User: How does this antibody Fv sit on its target, an ArsR family transcriptional regulator from Anoxynatronum?

Target: MPHNSDNTTMIQLQQAADLLKAMGHPVRLCILKRLTDRGVTNVQQLQHCLSVPQSTVSQHLAVLRNAGIIQGQRQGLEIHYQIIHPQVPALIHQLQLSMNDDSSP

Starting design: VH: EVQLVESGGGVVQPGRSLRLSCAASEFTDSFDEYHWVRQAPGKGLEWVALIRILSGYKYYADSVKGRFTISRDNSKNTLYLQMNSLRAEDTAVYYCARRGYDEDEKPYFKEVWGQGTTVTVSS VL: EIVMTQSPAFMSATPGDKVNISCKASQDVEDAVNWYQQKPGEAAIFIIQEATTLQPGISPRFSGSGYGTDFTLTINNIESEDAAYYFCLQGVNVVSTFGGGTKVEIK

Structure prediction before any mutation:
């Protein structure tokens, strides 16, 4: 903790911690990687990638939405998502995640 | 429906700079992506750069990374491509393309291209 | 760099033919392949999104297939207006690359 920090420094540290907590789950990192790579996507495309039930994907999307990381927009019976947080794509790139694991070490 | 008009092309010497503009008939906050694509004379298409409107995040082809910068001016419905340290191999017709999000239709993106502006880099 | 190899580079077809254009990726690109039509001196037209999805206003004679590394654009009942260059584009990790193109002529 900074000894001479004012409220601004602690607010910035708290906001960064909250962002990392919101990202800190394997399903949410997969969602964010997909959105970073492909741009707009929907729940069905995320289910294909993640092999999890739609309800599970929807729960994790709500966490990311409530954290201000993604935005949803309804299109008919679907909701489409995109990352709106300007720092999240850079963080995802730094993690060097791969969705293609068939060429394991 | 959305129309794109590129401008700012011309003849320049190697090592110089040039800024291309892409004027859009409308420019809304949405899931839109804007791309620059180029085509050298008698050659195929080469993707150059994109910007995602909501995040503002930008991506570049390796051939132009560090030399070209994509940007936008919301007040003027205009997208830019700043091209620095130009090389002979940058000679091409440069197209602006809008991958416009259509919330009411499938597929959700429609893409339109401008007619292009020509950049010639020669000594 | 992901290389997209198109074949054939050139083909000639007769009206009514079924034409297949192949695009092969140097690595797995999932379904992240778009197809474009370009007539000489013109901007390209977007025809297929994400390997299989036909764009609005594009003739249903066009279709796309593939996943992973092998992709095909199919033109059924080809017409004289379909004479053009065709390009595939991969964007699996955002940084995109076009195939070399296929010139289709109609006799």
């Amino acid at each position: 903790m900074p000894h001479n920090s004012d409220n601004t420094t602690m607010i910035q540290l708290q906001q960064a911690a909250d962002l990392l907590k919101a990202m800190g789950h394997p399903v949410r990192l997969c969602i964010l990687k997909r959105l970073t790579d492909r741009g707009v996507t929907n729940v069905q495309q995320l289910q294909h990638c993640l092999s999890v039930p739609q309800s599970t994907v929807s729960q994790h999307l709500a966490v990311l939405r409530n954290a201000g990381i993604i935005q949803g927009q309804r299109q008919g019976l679907e909701i489409h998502y995109q990352i709106i947080h300007p720092q999240v794509p850079a963080l995802i790139h730094q993690l060097q995640l791969s969705m293609n694991d068939d060429s394991s070490p | 429906e959305v129309q794109l008009v590129e401008s700012g092309g011309g003849v320049v010497q190697p090592g110089r700079s040039l800024r291309l503009s892409c004027a859009a008939s409308e420019f809304t906050d949405s899931f839109d992506e804007y791309h620059w694509v180029r085509q050298a004379p008698g050659k195929g298409l080469e993707w150059v750069a994109l910007i995602r409107i909501l995040s503002g995040y930008k991506y570049y082809a390796d051939s132009v990374k560090g030399r070209f910068t994509i940007s936008r001016d919301n007040s003027k419905n205009t997208l830019y491509l700043q091209m620095n340290s130009l090389r002979a191999e940058d000679t091409a017709v440069y197209y602006c393309a809008r991958r416009g999000y259509d919330e009411d239709e499938k597929p959700y993106f429609k893409e339109v291209w401008g007619q292009g502006t020509t950049v010639t880099v020669s000594s | 760099e992901i290389v997209m190899t198109q074949s054939p580079a050139f083909m000639s077809a007769t009206p009514g033919d079924k034409v297949n254009i192949s695009c092969k990726a140097s690595q797995d690109v999932e379904d992240a392949v778009n197809w474009y039509q370009q007539k000489p001196g013109e901007a390209a037209i977007f025809i297929i999104q994400e390997a299989t999805t036909l764009q609005p206003g594009i003739s249903p004679r066009f279709s796309g297939s593939g996943y992973g590394t092998d992709f095909t654009l199919t033109i059924n009942n080809i017409e004289s207006e379909d004479a053009a260059y065709y390009f595939c584009l991969q964007g699996v990790n955002v940084v995109s690359t076009f195939g070399g193109g296929t010139k289709v002529e109609i006799k």

Reply: Heavy Phe31 and CDR-H3 cover the target's Val40 and the strands around Gln73 and His80. CDR-H2 lies along the target's Ile84 and the helix bearing His93, while acidic light-chain residues meet its Arg34 and Arg38.

All structures and binding outcomes here are computed, not measured. Numbering is sequential along each chain, without an antibody scheme. Binder residues are marked heavy or light, and unmarked ones are the target's.

User: What does light Q27Y/V92D/N93K do?

Reply: Light Gln27 has no steady contact, light Val92 grazes Asp37 and Arg38, and light Asn93 grazes Lys33 and Asp37. The design is expected to enhance affinity and becomes the running best. Light Asp92 forms a salt bridge with Arg38, and light Lys93 with Asp37. These pairs probably outweigh the new lysine's closeness to Lys33 and some lost contacts elsewhere.

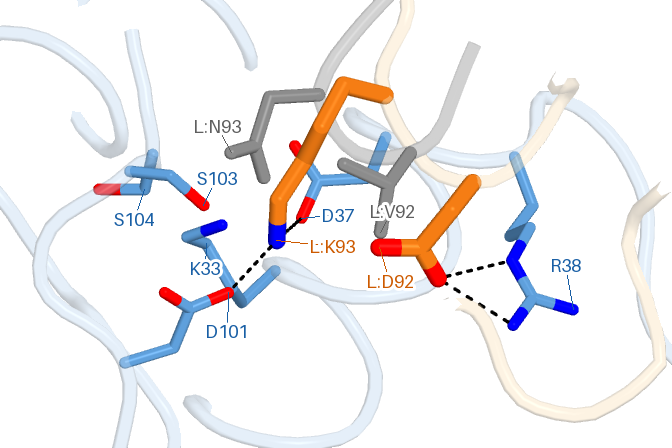
Light N93K/V92D near target Lys33, Asp37 and Arg38, with old side chains gray, new ones orange and target residues blue. Dashes in these pictures mark polar contacts in a single prediction; the text follows the consensus of the predictions, so the two can differ.

User: What about adding heavy L54G/Y101L/K106P?

Reply: Heavy Leu54 rests against Gln71, Gln82 and Ile84. Heavy Tyr101 touches Val40 and hydrogen-bonds through its backbone to Gln73, while heavy Lys106 now only brushes Glu78. These edits are expected to enhance affinity and join the running best. Heavy Leu101 fits against Gln75 and His80, its backbone bonding to Gln75, and heavy Phe109 gains Val40 and His80. Heavy Gly54 touches only lightly, and heavy Pro106 has no steady partner. CDR-H3 may sit better, though no single edit can be credited.

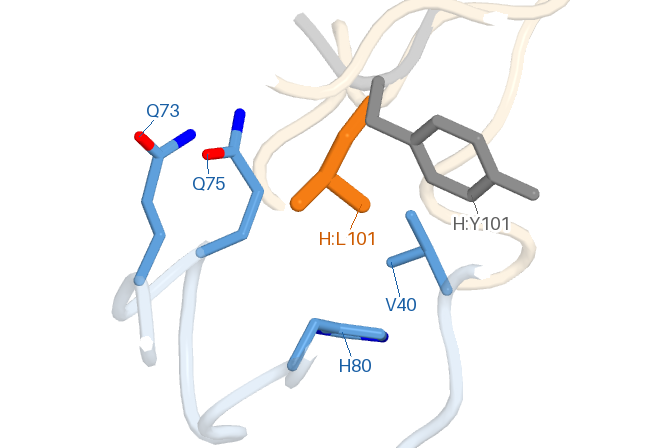
Heavy Y101L among target Val40, Gln73, Gln75 and His80.

User: And heavy R99Y/F109V?

Reply: Heavy Arg99 has no lasting contact, while heavy Phe109 leans on Val40 and His80. The pair is expected to reduce affinity and is dropped. Neither new residue holds the target, and CDR-H3 contacts shift from heavy Tyr108 to heavy Asp102 and Pro106. Valine is probably too short to replace the ring.

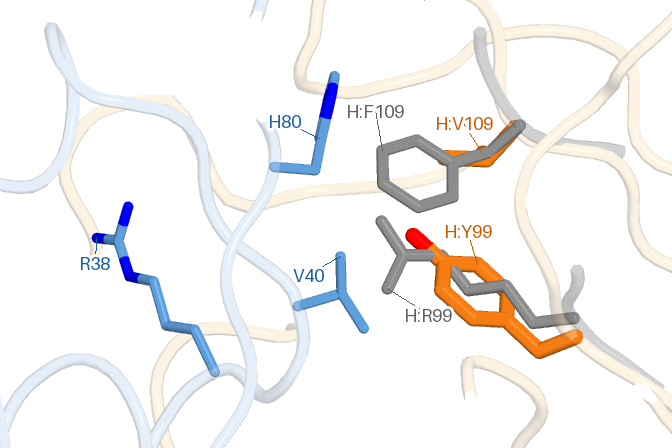
Heavy F109V/R99Y with target Arg38, Val40 and His80.

User: How does heavy S30Y/D104W with light V94S fare?

Reply: Heavy Ser30 and light Val94 make backbone hydrogen bonds to Gln82 and Asp37 respectively, and heavy Asp104 skims Gln75 and Gly76. A large reduction in affinity is expected, so the running best stands. Both bonds survive, and light Ser94 adds one to the Thr36 backbone. Heavy Trp104 finds no steady partner and heavy Tyr108 loses its packing, but with gains elsewhere, the contacts don't explain so large a drop.

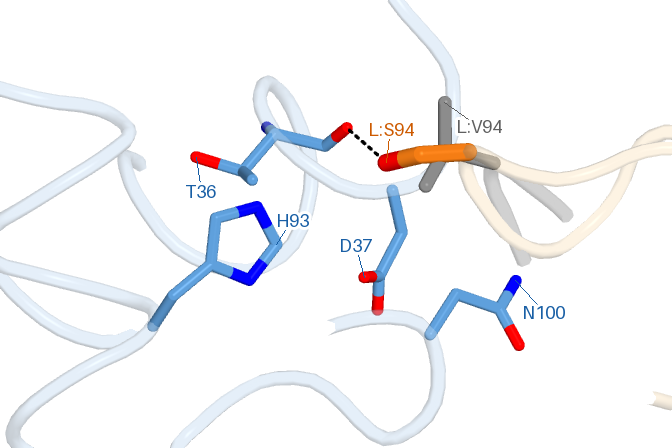
Light V94S beside target Thr36 and Asp37.

User: What happens with heavy F31Y/D104L/F109P?

Reply: Heavy Phe31 nestles among Val40, Gln71, Gly72, Gln73 and Gln82. Heavy Asp104 skims Gln75 and Gly76, and heavy Phe109 covers Val40 and His80. This design is expected to reduce affinity sharply. Heavy Tyr31 gains hydrogen bonds to the target backbone but leaves Val40, and the other new residues make no stable contact. Uncovering hydrophobic Val40 may cost more than those bonds return.

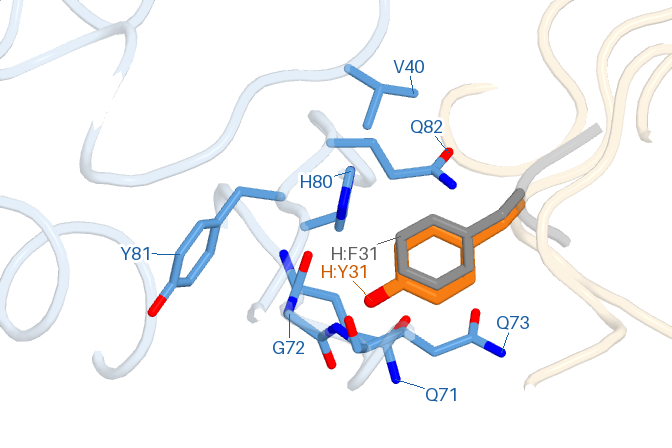
Heavy F31Y among target Val40, Gln71, Gly72, Gln73 and Gln82.

User: And heavy Y34M/R52Y with light V94A?

Reply: Heavy Tyr34 has no steady contact, heavy Arg52 bonds to the Thr36 backbone and lies against Gly39, and light Val94 pairs backbones with Asp37. Affinity is expected to fall steeply. No reliable pose emerges, so losing arginine's long hydrogen-bond donor is only a possible cause.

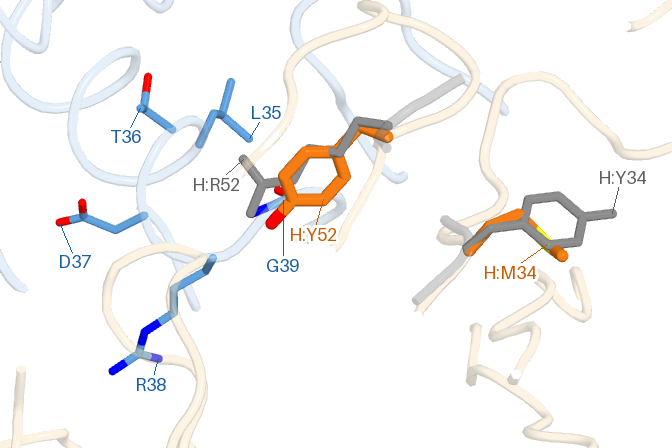
Heavy R52Y/Y34M overlaid on the earlier pose, near target Thr36 and Gly39.

User: What of heavy F31E/Y59S?

Reply: Heavy Phe31 fills the patch between Val40 and Gln82, and heavy Tyr59 both touches and hydrogen-bonds to His93. The edits are expected to reduce affinity greatly. The binder's placement is uncertain, but trading two rings for a charge and a small polar group plausibly strips away packing.

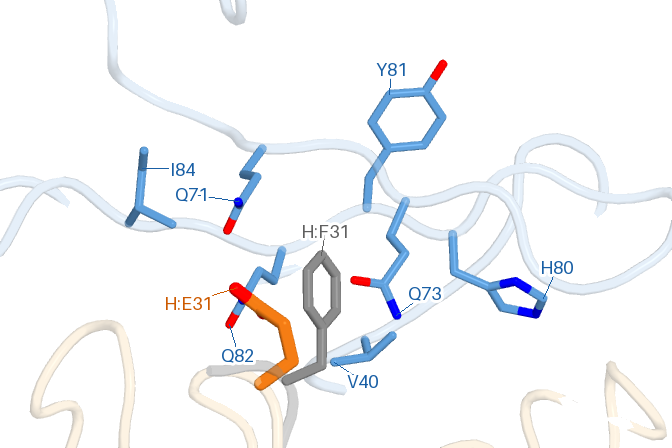
Heavy F31E overlaid on the earlier pose, among target Val40, Gln71, Gln73 and Gln82.

User: How about heavy S55T/Y108H with light D31N?

Reply: Heavy Ser55 sits against Ile83 and Ile84, heavy Tyr108 lies across Gln75, Glu78 and His80, and light Asp31 pairs with Arg38. Much lower affinity is expected, and the new contacts can't be assigned. Neutral asparagine cannot keep a salt bridge, and threonine's extra methyl might crowd the isoleucines.

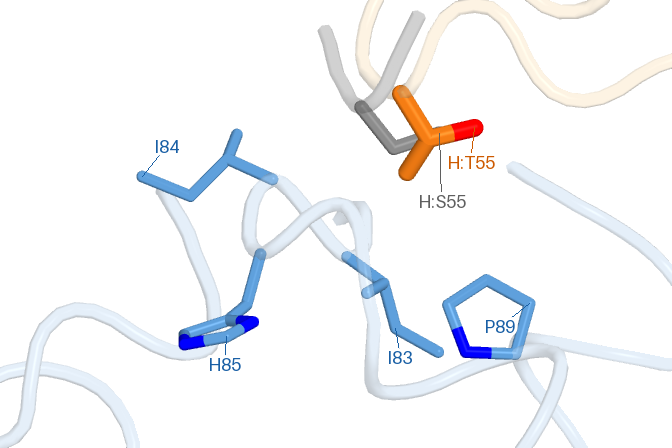
Heavy S55T beside target Ile83 and Ile84.

User: What does heavy S55D/Y57H/Y59H give?

Reply: Heavy Ser55 adjoins those isoleucines, heavy Tyr57 spans Pro89, Ala90 and His93, and heavy Tyr59 holds His93. This set is expected to reduce affinity severely. Its pose is unresolved, though a charge beside hydrophobic residues and smaller rings on the helix could both hurt.

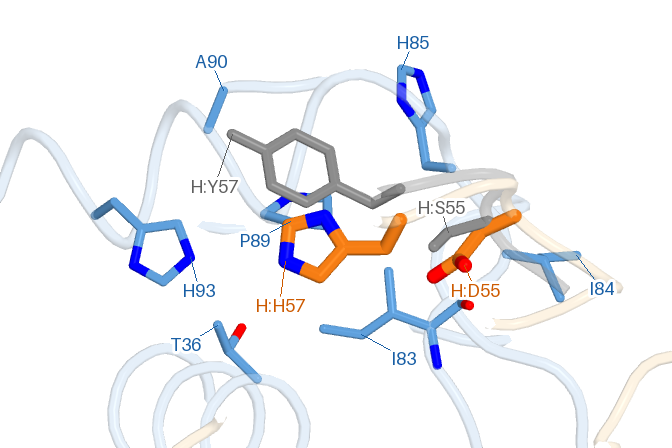
Heavy S55D/Y57H overlaid on the earlier pose, near target Ile83, Ile84, Pro89 and His93.

User: And heavy Y57Q/D102F?

Reply: Heavy Tyr57 lies on that helix, while heavy Asp102 just reaches Gln75. The prediction is a large loss of affinity, with no trustworthy pose. Flexible glutamine may be a poor substitute for a broad ring, although the added phenylalanine could also matter.

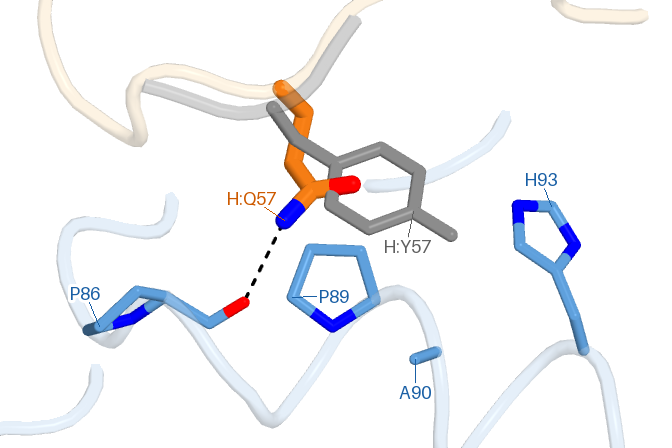
Heavy Y57Q with target Pro89, Ala90 and His93.

User: What about heavy Y57S/Y59L with light D92I?

Reply: The two heavy tyrosines meet the helix around His93, and light Asp92 pairs with Arg38. Together the edits are expected to reduce affinity markedly. The complex can't be modelled with confidence, but the design probably sacrifices both helix packing and a salt bridge.

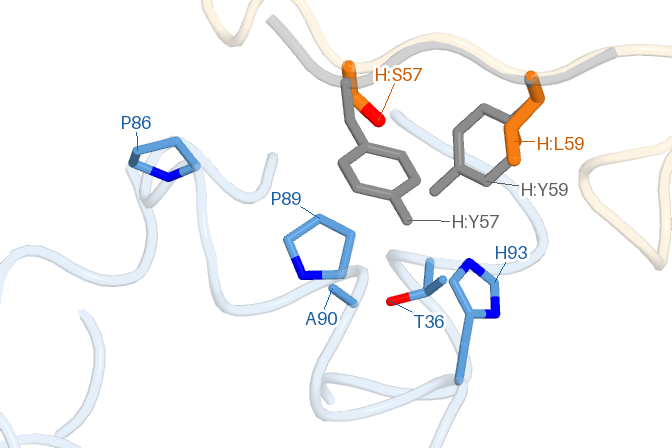
Heavy Y57S/Y59L overlaid on the earlier pose, near target Pro89, Ala90 and His93.

User: How does heavy Y57I/F109I with light D92L compare?

Reply: Heavy Tyr57 covers the helix, heavy Phe109 meets Val40 and His80, and light Asp92 engages Arg38. Expected affinity is far below that of the running best. Heavy Ile57 keeps only Pro89, while heavy Ile109 and light Leu92 make glancing contact. Light Glu50 picks up Arg38, apparently without compensating. Hydrophobicity alone seems not to replace ring shape and charge.

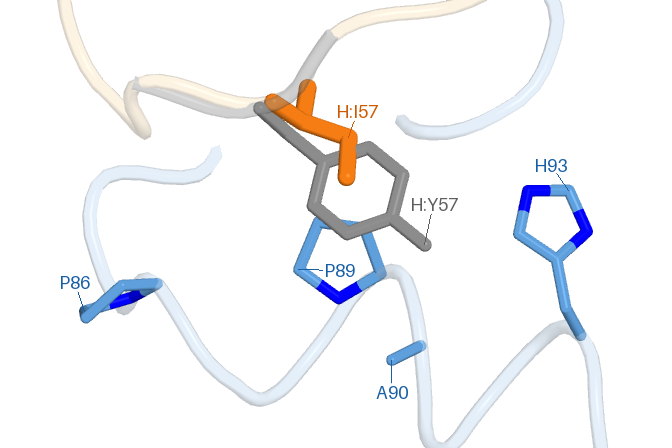
Heavy Y57I beside target Pro89, Ala90 and His93.

User: And heavy F31L/S55V/D104S?

Reply: Heavy Phe31 covers Val40 and the neighboring strands, heavy Ser55 abuts Ile83 and Ile84, and heavy Asp104 brushes Gln75 and Gly76. The design is expected to reduce affinity strongly and has no dependable pose. Leucine may underfill the ring's site, and branched valine may crowd the serine's.

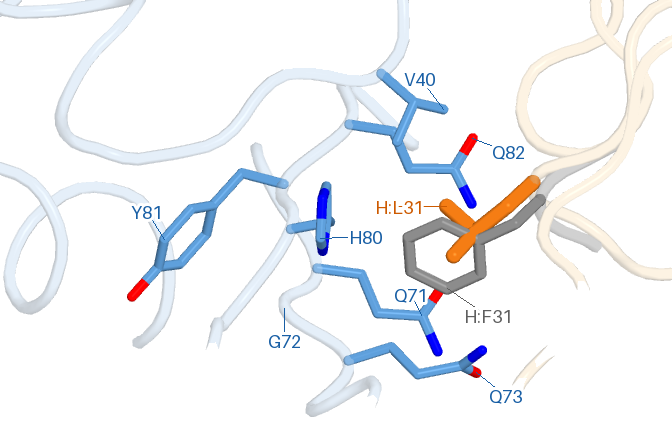
Heavy F31L overlaid on the earlier pose, among target Val40, Gln71, Gln73 and Gln82.

User: What follows from heavy R52K with light Y27A/E30T?

Reply: Heavy Arg52 bonds to the Thr36 backbone, and light Tyr27 has no steady partner. Light Glu30 forms salt bridges with Arg34 and Arg38 and also holds His48. A steep drop in affinity is expected. The new geometry is unclear, but threonine lacks the charge for those bridges, and lysine may not reproduce arginine's hydrogen bonding.

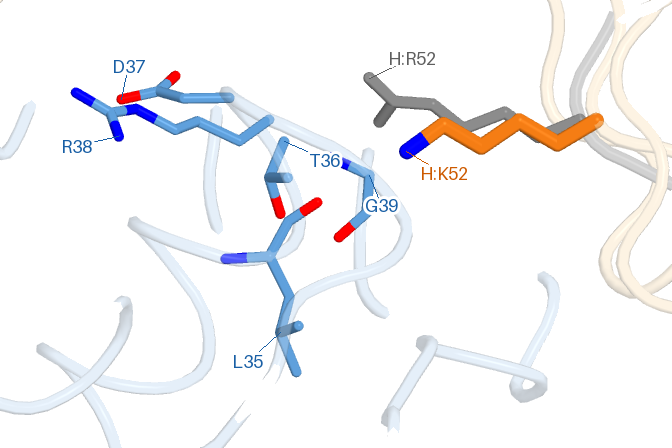
Heavy R52K overlaid on the earlier pose, near target Thr36 and Gly39.

User: What about heavy E105V/P107G?

Reply: Neither heavy Glu105 nor heavy Pro107 touches the target steadily in the running best. The pair is expected to enhance affinity and is carried forward. Heavy Val105 grazes Gln75, the backbones of heavy Gly107 and Asp102 bond to it, and heavy Pro106 settles against Gln75 and Gly76. Heavy Tyr108 gives up its packing. Glycine's flexibility may let the loop wrap around Gln75, though its effect isn't isolated.

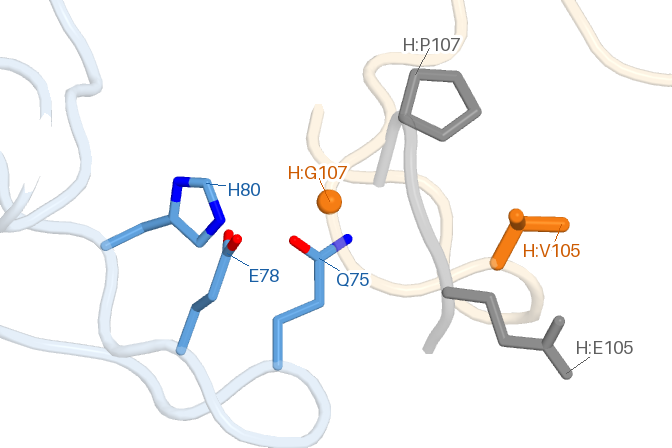
Heavy P107G/E105V with target Gln75, Glu78 and His80.

User: And heavy F109M with light V29D/K93Q?

Reply: Heavy Phe109 rests on Val40, light Val29 bonds through its backbone to Arg38, and light Lys93 pairs with Asp37. These edits are expected to reduce affinity, leaving the running best unchanged. Each replacement only brushes the old partner, so lost packing, hydrogen bonding and charge pairing may all contribute.

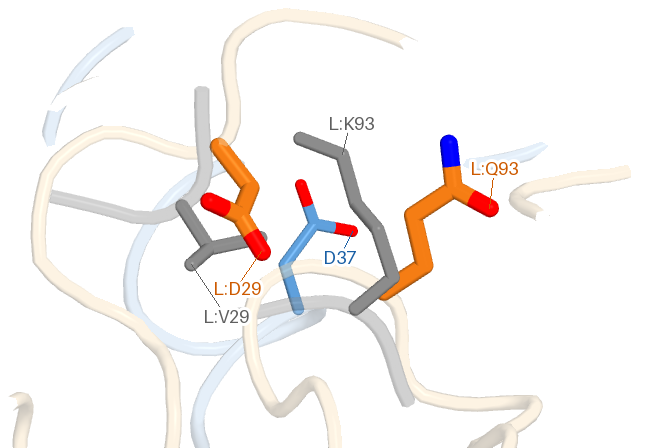
Light K93Q/V29D with target Asp37.

User: How does heavy R52Y/G54P fare?

Reply: Heavy Arg52 holds the Thr36 backbone, and heavy Gly54 skims Gln82, Ile83 and Ile84. The design is expected to reduce affinity greatly and is dropped. Heavy Tyr52 lies against Gly39 without that bond, and heavy Pro54 touches only lightly. Heavy Ser30 loses Gln82, heavy Ser55 loses Ile83 and heavy Tyr57 loses His93, suggesting that CDR-H2 and its surroundings shift.

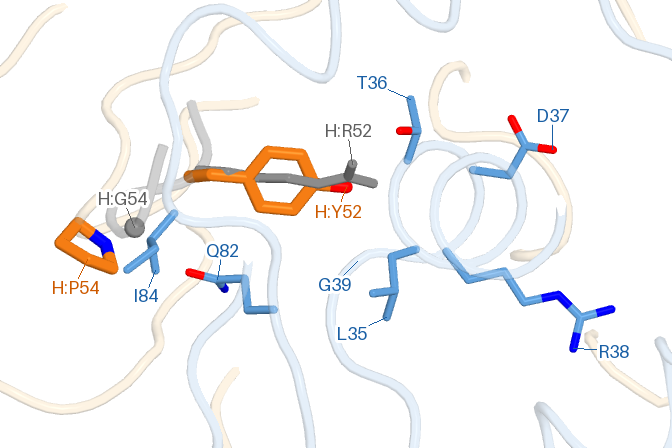
Heavy R52Y/G54P near target Thr36, Gly39, Gln82 and Ile84.

User: Which design is best overall?

Reply: It combines light Q27Y/V92D/N93K with heavy L54G/Y101L/E105V/K106P/P107G. These edits are expected to enhance affinity greatly over the start, and the modelled interface is moderately confident.

Final design: VH: EVQLVESGGGVVQPGRSLRLSCAASEFTDSFDEYHWVRQAPGKGLEWVALIRIGSGYKYYADSVKGRFTISRDNSKNTLYLQMNSLRAEDTAVYYCARRGLDEDVPGYFKEVWGQGTTVTVSS VL: EIVMTQSPAFMSATPGDKVNISCKASYDVEDAVNWYQQKPGEAAIFIIQEATTLQPGISPRFSGSGYGTDFTLTINNIESEDAAYYFCLQGDKVVSTFGGGTKVEIK

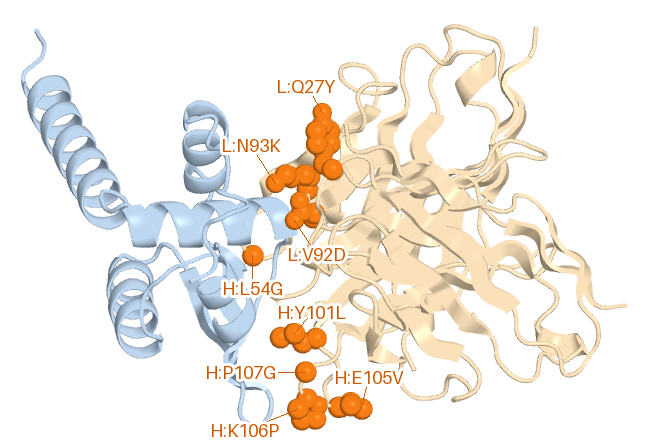
The final complex, with the target pale blue, the binder pale orange and side chains that differ from the start as orange spheres.

User: What does this target want from a binder?

Reply: The edits come in groups, so preferences at single positions are inferences. The predictions favor aromatic rings: heavy Phe31 and Phe109 around Val40, and heavy Tyr57 and Tyr59 on the His93 helix. They favor matched charges, with light Glu30, Asp31 and Asp92 around Arg38 and light Lys93 facing Asp37, plus heavy Arg52 reaching the Thr36 backbone. Small residues suit heavy positions 54 and 55, and heavy Leu101, Pro106 and Gly107 suit a CDR-H3 whose backbone bonds to Gln75.

They disfavor shrinking those rings, neutralizing those charges, replacing heavy Arg52, and putting branched or charged side chains at heavy position 55. Extra hydrogen bonds alone do not ensure higher predicted affinity, especially when packing is lost.